# Nanobody substitutions against urease subunit gamma

How can a binder cover nonpolar side chains when charged groups, which are costly to strip of water, lie right beside them? This is the problem posed by a largely helical site on urease subunit gamma from Jannaschia sp.

Target sequence: MNLTPREKDKLLISLAAMVARGRLERGCKLNHPEAIALITDYVVEGARDGRAVADLMEAGAHVITADQCMDGIAAMIHDVQVEATFPDGTKLVTVHHPIR

Starting nanobody: QVQLVESGGGLVQAGDSLRLSCAASGRTFSNFAMGWFRQALGKEREFVAVIDGSGGSTYYTDSVKGRFTISRDNAKNTVYLQMNSLKPEDTAVYYCARGLNSTTDYGDDRRIYDYWGQGTQVTVSS

Computed backbone of the complex, before any changes:
């Protein structure tokens, strides 16, 4: 499989998000990398679907809530920056204060 | 592995009521939002309603607001959709879905849902 580093990173994000969902199923609170993965995967898939950057910036802050995360995680994560591929090119999406 | 099984669909007359049920298997049901979607013949699946894990917050698409009520019984791992004042436009296959416990006014995004039921047909004749 001949993938660029960015393509490999997207696959790893998708897998990490699947793991995070499984941990929620088992009753775990999300840790730092799990929360990041869920938000990042949401943005990456939204970009692939052609959603606007502004829409993803707003909607990405509503994917998970603080009560799903371990204590302190929501306050620790000030923003999530995602370099995402849209139909018309690669753009940076920043989700500010993503866990509320 | 989570399984979702809808029931309660059928053929009714305009103005009638139906109550759909969705039984969920798996653990920690109350950690997840539950949603209802519907798909009319030849159309894309559309959002109907969502309820958060605790049952404290709900959100509805505009066309069903005031007529449909989503509820859940976390002791029975079951979510319900009470559909009142049914219209022919409500005719569709109704799907139950489980997803991330997002802010409910963002629960219309299919991307937050990881498990879906097989659907139950609701047909409203005039």
């Amino acid at each position: 499989m001949n993938l660029t580093p960015r393509e490999k990173d997207k696959l790893l994000i998708s897998l990490a998000a699947m793991v995070a969902r499984g941990r929620l199923e088992r009753g775990c609170k999300l840790n730092h990398p799990e929360a990041i993965a869920l938000i990042t995967d949401y943005v990456v898939e939204g970009a692939r679907d052609g959603r606007a950057v502004a829409d993803l910036m707003e909607a990405g802050a509503h994917v998970i809530t603080a009560d799903q995360c371990m204590d302190g995680i929501a306050a620790m994560i000030h923003d999530v920056q995602v370099e995402a591929t849209f139909p018309d090119g690669t753009k940076l999406v920043t989700v500010h204060h993503p866990i509320r | 592995q989570v399984q979702l099984v809808e029931s309660g669909g059928g053929l009714v007359q305009a103005g009638d009521s139906l109550r759909l049920s969705c039984a969920a298997s798996g653990r920690t049901f109350s950690n997840f939002a539950m949603g209802w979607f519907r798909q009319a013949l030849g159309k894309e699946r559309e959002f109907v309603a969502v309820i958060d894990g605790s049952g404290g917050s709900t959100y509805y698409t505009d066309s069903v607001k005031g007529r449909f009520t989503i509820s859940r019984d976390n002791a029975k791992n079951t979510v319900y959709l009470q559909m009142n004042s049914l219209k022919p436009e409500d005719t569709a296959v109704y799907y139950c879905a489980r997803g991330l416990n997002s802010t409910t006014d963002y629960g219309d995004d299919r991307r937050i849902y990881d498990y879906w039921g097989q659907g139950t047909q609701v047909t409203v004749s005039s």

All structures and binding changes here are computed predictions, not laboratory observations. Numbering is sequential along each chain rather than by an antibody scheme. At the start, the binder's CDR1 loop meets target Leu24 and Glu25, while CDR3 spreads across target Arg21, Tyr42 and His62. Each trial modifies the best design so far and is compared with it.

## Trial 1: Thr103Ser and Ile112Tyr

Q: What happens when CDR3 loses a methyl group and gains an aromatic ring?

A: The pair is computed to be unfavorable and is dropped. Originally, Thr103 touches and hydrogen-bonds to target His62, and the Ile112 backbone bonds to target Arg21. The variant cannot be placed reliably, and neither substitution can be blamed alone.

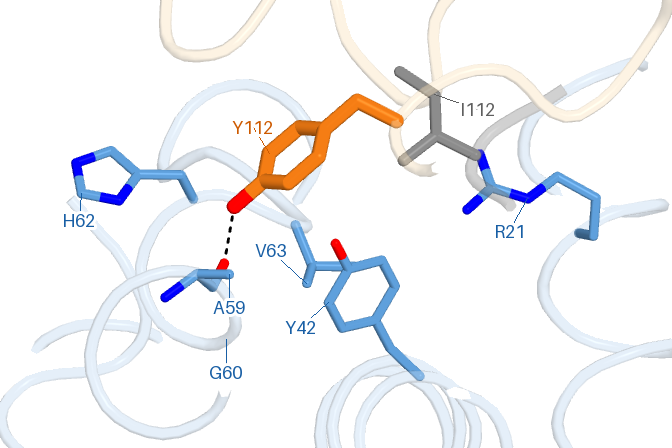
Ile112Tyr, with the old side chain gray, the new one orange, and target residues including Arg21, Tyr42 and His62 blue. These views use one predicted model apiece and draw its polar contacts as dashes; the discussion ignores those that don't recur across predictions.

## Trial 2: Arg111Val

Q: How does a small, branched side chain compare with this CDR3 arginine?

A: It is predicted to diminish binding, so arginine stays. Arg111 lies against target Tyr42 and forms salt bridges with Glu45 and Asp49, whereas valine finds no lasting partner. The binder also shifts, trading contacts elsewhere, so the lost charge may not be the cause.

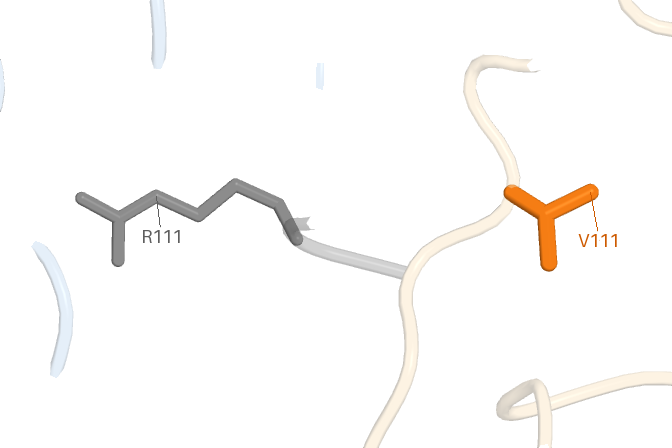
Arg111Val, with the old binder overlaid on the new pose and no target residue near enough to draw.

## Trial 3: Phe32Val

Q: What follows when valine replaces this CDR1 ring?

A: The substitution is computed to be strongly unfavorable and is discarded. Phe32 rests on target Leu24 and Glu25. Valine may be too short to cover their nonpolar carbons, though the variant's position is uncertain.

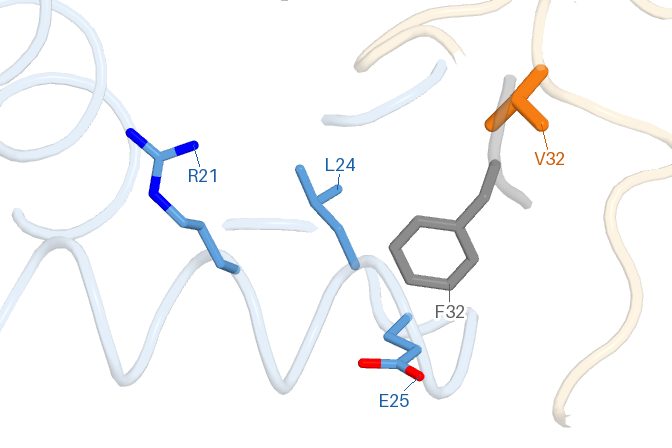
Phe32Val beside target Arg21, Leu24 and Glu25.

## Trial 4: Phe32Ala

Q: How does alanine fare at the same position?

A: Alanine is predicted to diminish binding greatly, and Phe32 remains. No dependable complex emerges, but a methyl group presumably cannot replace the ring's contact with target Leu24 and Glu25.

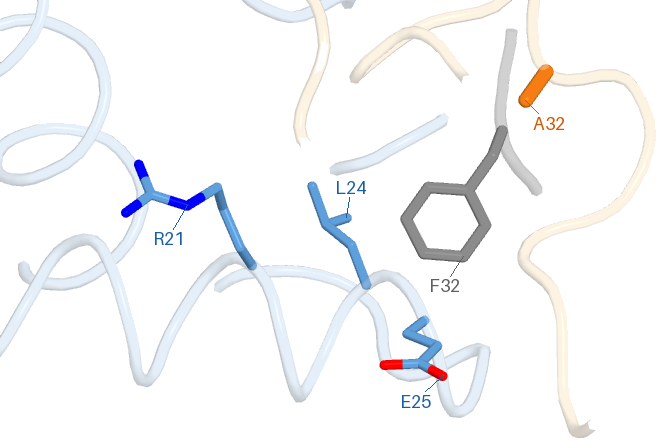
Phe32Ala beside target Arg21, Leu24 and Glu25.

## Trial 5: Asp109Gln

Q: What if this CDR3 acid becomes a longer, neutral amide?

A: The result is computed to be very unfavorable, so aspartate stays. Asp109 touches and hydrogen-bonds to target Tyr42 and forms a salt bridge with Arg51. Glutamine's contacts are unresolved, but its lack of charge plausibly matters.

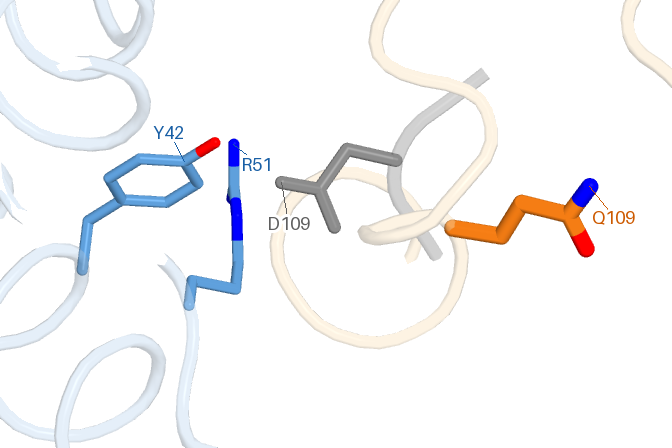
Asp109Gln with target Tyr42 and Arg51.

## Trial 6: Asp114Tyr

Q: What does exchanging another CDR3 acid for tyrosine do?

A: It is predicted to boost binding and is carried forward. Asp114 forms a salt bridge with target Arg21, and tyrosine keeps touching that residue without the charge pairing. Its ring may suit arginine's broad surface.

Elsewhere, binder Val2 gains a backbone hydrogen bond to target Glu25 as binder Arg27 and Arg98 lose their links to it. Binder Leu100 trades target Leu38 for Leu24.

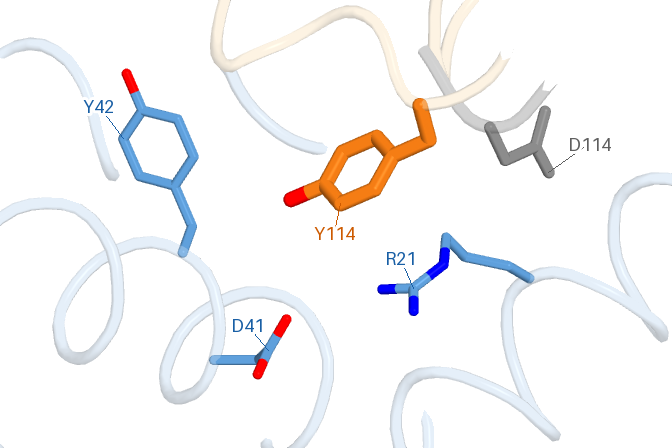
Asp114Tyr with target Arg21, Asp41 and Tyr42.

## Trial 7: Asn101Thr and Ile112Phe

Q: How do threonine and phenylalanine fare together in CDR3?

A: Together they are computed to be highly unfavorable and are set aside. Asn101 hydrogen-bonds to the target backbone at His62 and Val63, while threonine only rests against Ile64 and Thr65. Ile112, now touching target Tyr42 and Val63, gives way to a ring touching Tyr42, Ala59 and His62. Binder Asp109 also loses its bond to Tyr42. The missing hydrogen bonds may be responsible, but neither substitution is tested alone.

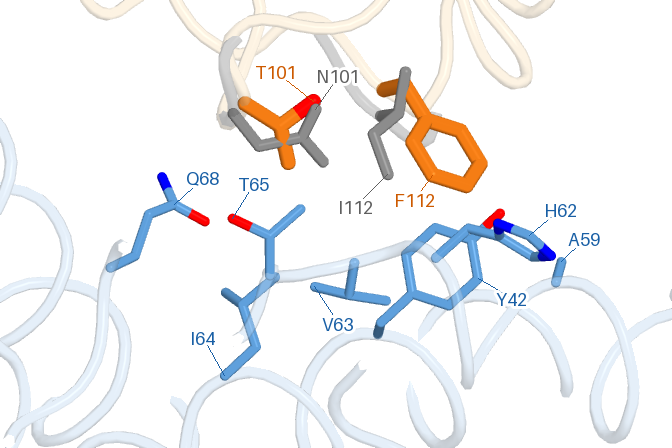
Asn101Thr and Ile112Phe with target Tyr42, His62, Val63 and Thr65.

## Trial 8: Tyr106Pro and Ile112Asn

Q: What comes of putting proline and asparagine into CDR3?

A: This pair is predicted to diminish binding and is not kept. Tyr106 covers target Glu58, Ala59 and His62, but proline reaches only His62. Asn112 replaces isoleucine's packing against target Tyr42 and Val63 with a hydrogen bond to Tyr42, while binder Asp109 loses its own. Reduced packing is a possible cause.

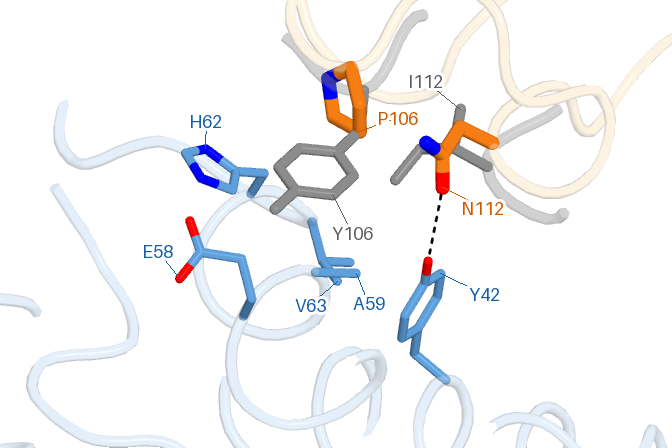
Tyr106Pro and Ile112Asn with target Tyr42, Glu58, Ala59 and His62.

## Trial 9: Leu100Met and Asn101Gln

Q: What if these CDR3 neighbors both become longer?

A: The combination is computed to be strongly unfavorable and is dropped. Leu100 touches target Arg21 and Leu24 and bonds through its backbone to Gln68, while Asn101 bonds to the target backbone. Longer side chains might upset this spacing, but the variant gives no trustworthy arrangement to inspect.

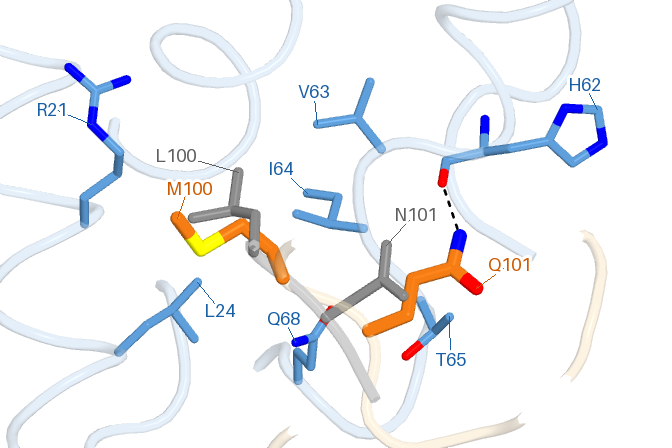
Leu100Met and Asn101Gln with target Arg21, Leu24, His62 and Gln68.

## Trial 10: Leu100Phe

Q: How does an aromatic ring compare with this leucine?

A: Phenylalanine is predicted to diminish binding sharply, so leucine stays. The backbone bond to target Gln68 survives, but the side chain leaves Arg21 and Leu24 for Tyr42 and Val63. The binder shifts and loses contacts with target Glu25, suggesting that the ring does not fit leucine's space.

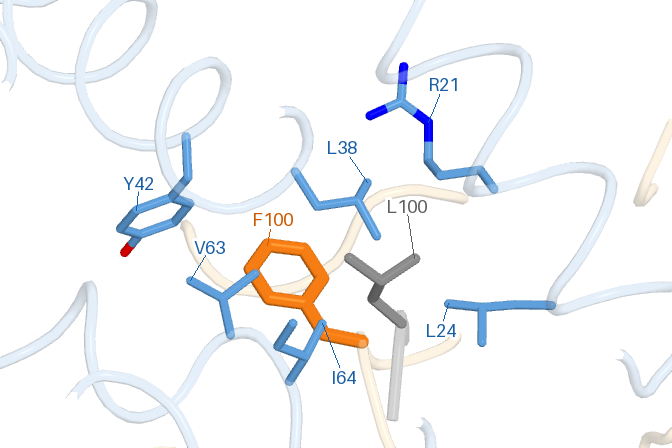
Leu100Phe among target Arg21, Leu24, Tyr42 and Val63.

## Trial 11: Phe32Trp

Q: What does a larger ring do in CDR1?

A: Tryptophan is computed to be unfavorable and is not adopted. Like phenylalanine, it touches target Leu24 and Glu25, but binder Val2 and Thr28 lose hydrogen bonds to Glu25. The extra bulk may disturb these neighbors.

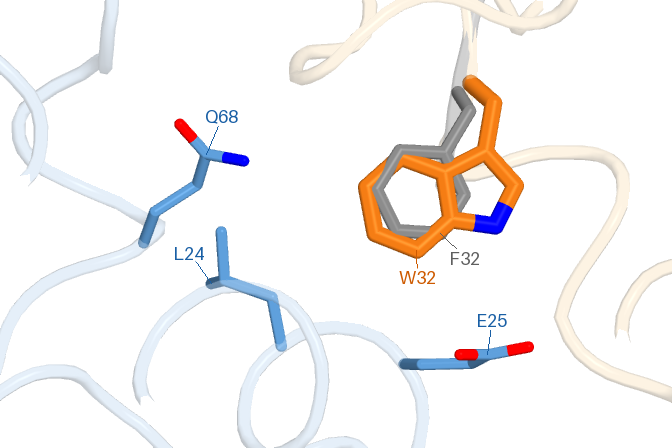
Phe32Trp with target Leu24, Glu25 and Gln68.

## Trial 12: Leu100Asp

Q: What happens with an acid in CDR3 beside target Arg21?

A: It is predicted to diminish binding greatly, and Leu100 remains. Where the variant sits is unclear. Aspartate probably sacrifices leucine's packing against target Arg21 and Leu24 while bringing a charge into partly nonpolar surroundings.

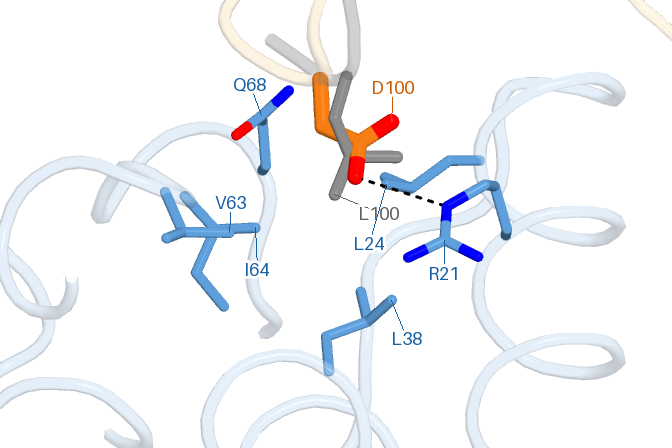
Leu100Asp among target Arg21, Leu24, Leu38 and Val63.

## Trial 13: Arg111His

Q: How does a shorter, mostly neutral side chain fare at this CDR3 position?

A: Histidine is computed to be favorable and joins the best design so far. By now, Arg111 pairs with target Asp49 but also sits against the positive Arg51. Histidine keeps the Arg51 contact, plausibly with less repulsion. Valine, tried in an earlier design, made no steady contact. At target Glu25, binder Tyr115 gains a hydrogen bond, while Val2 loses its bond and Phe32 its packing.

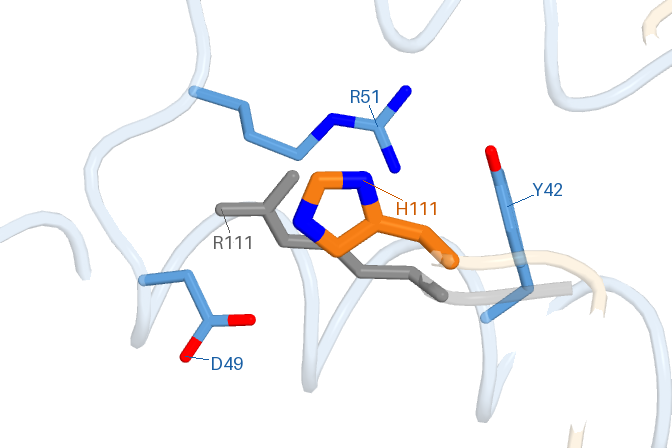
Arg111His with target Tyr42, Asp49 and Arg51.

## Trial 14: Tyr114Gly

Q: What if this CDR3 side chain is removed?

A: Removal is predicted to diminish binding, so tyrosine stays. Glycine only grazes target Arg21, where the ring lay. Despite gains elsewhere, binder Leu100, His111 and Tyr115 lose contacts, suggesting that the ring also steadies its surroundings.

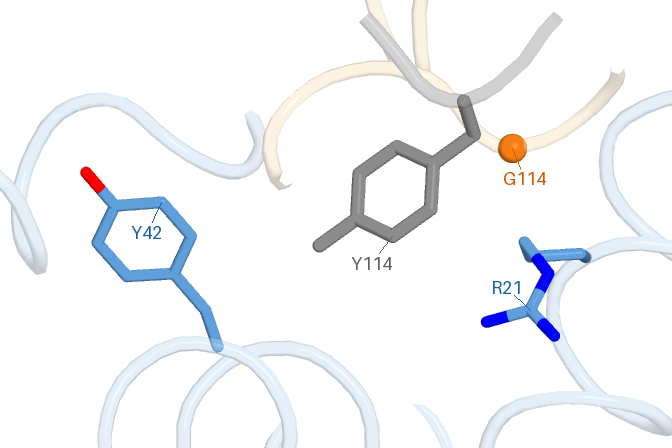
Tyr114Gly with target Arg21 and Tyr42.

## Trial 15: Tyr106Asp

Q: What does a short acid do in place of this CDR3 ring?

A: The exchange is computed to be unfavorable and is discarded. Tyr106 spans target Glu58, Ala59 and His62 and here hydrogen-bonds to Glu58. Aspartate touches and bonds to His62 alone, which apparently does not repay the lost coverage.

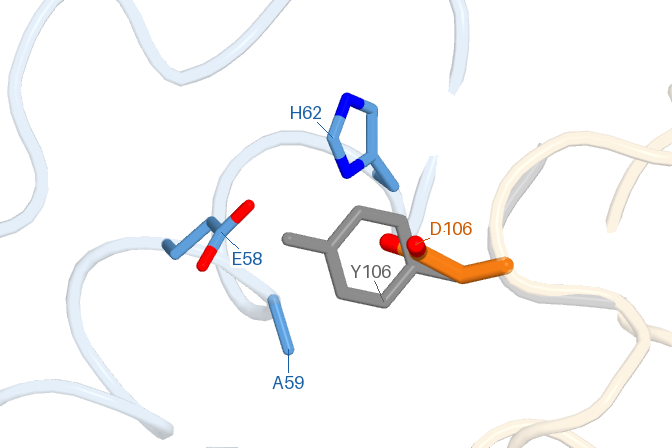
Tyr106Asp with target Glu58, Ala59 and His62.

## Trial 16: Asp109Phe

Q: How does a nonpolar ring fare in CDR3 near target Tyr42?

A: It is predicted to diminish binding markedly, and Asp109 is retained. The hydrogen bond to target Tyr42 and the salt bridge with Arg51 vanish, and phenylalanine makes no stable contact. As with glutamine, this points to a need for the carboxylate.

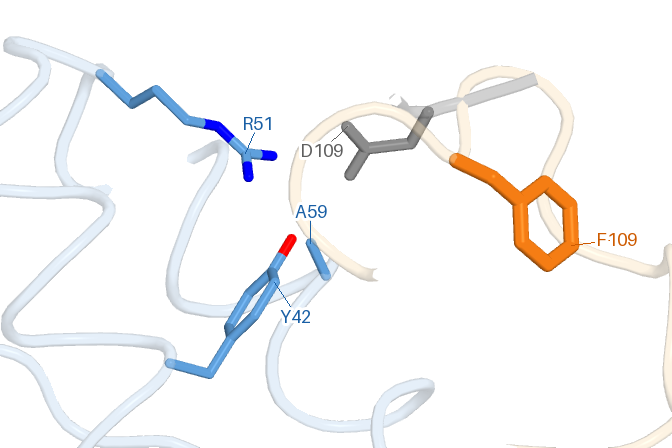
Asp109Phe with target Tyr42, Arg51 and Ala59.

## Trial 17: Gly53Ser

Q: What does adding a small polar side chain to CDR2 do?

A: Predicted binding is essentially unchanged, and glycine stays. Neither residue keeps in contact with the target, which probably explains the indifference.

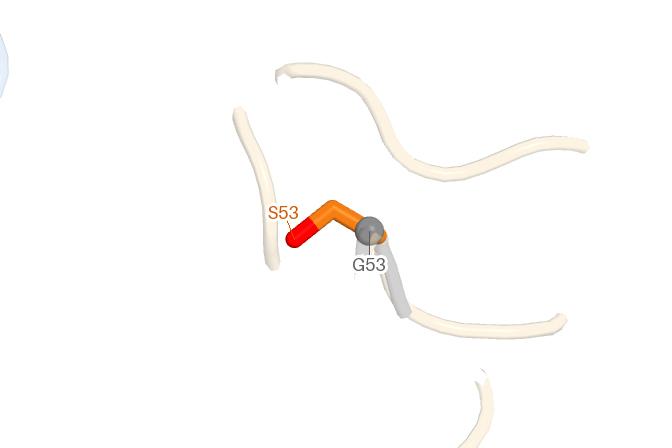
Gly53Ser, with no target residue close enough to show.

## Trial 18: His111Gly and Ile112Met

Q: What follows when one CDR3 side chain is removed and its neighbor lengthened?

A: The pair is predicted to boost binding, and both are kept. Glycine gives up histidine's contact with target Arg51 and only brushes Tyr42. Where Ile112 touches just target Tyr42, methionine also reaches Ala59, His62 and Val63. Binder Phe32, Leu100 and Asp105 gain contacts too. Methionine's flexible reach may help, as may glycine's backbone freedom, but their effects cannot be separated.

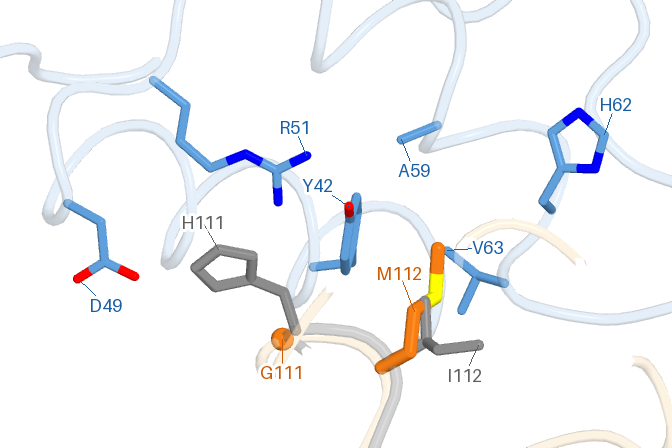
His111Gly and Ile112Met with target Tyr42, Arg51, Ala59, His62 and Val63.

## The resulting design

The best design overall carries Arg111Gly, Ile112Met and Asp114Tyr. It is predicted to bind far better than the start, with a confidently modelled interface.

Final sequence: QVQLVESGGGLVQAGDSLRLSCAASGRTFSNFAMGWFRQALGKEREFVAVIDGSGGSTYYTDSVKGRFTISRDNAKNTVYLQMNSLKPEDTAVYYCARGLNSTTDYGDDRGMYYYWGQGTQVTVSS

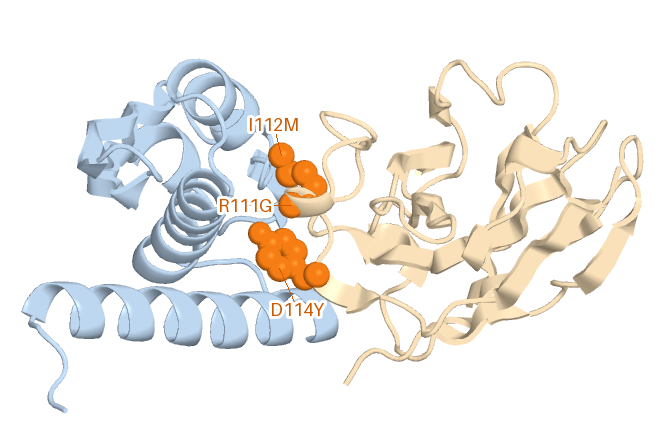
The whole final complex, with the target pale blue, the binder pale orange and side chains that differ from the start as orange spheres.

## What this target wants from a binder

The predictions favor closely sized nonpolar side chains near target Leu24: phenylalanine at binder position 32 and leucine at 100. They also favor binder Tyr106 across target Glu58, Ala59 and His62, binder Tyr114 against target Arg21, and binder Asp109 linking target Tyr42 and Arg51. Support for binder Asn101, which bonds to the target backbone, and for Gly111 with Met112 comes only from paired substitutions.

In the binder, the predictions argue against shrinking or enlarging Phe32, putting a ring or an acid at 100, removing the charge at 109, and stripping the rings from 106 or 114. They also favor judging each salt bridge in its setting: the one at 109 appears important, while those at 111 and 114 can give way to suitable neutral residues.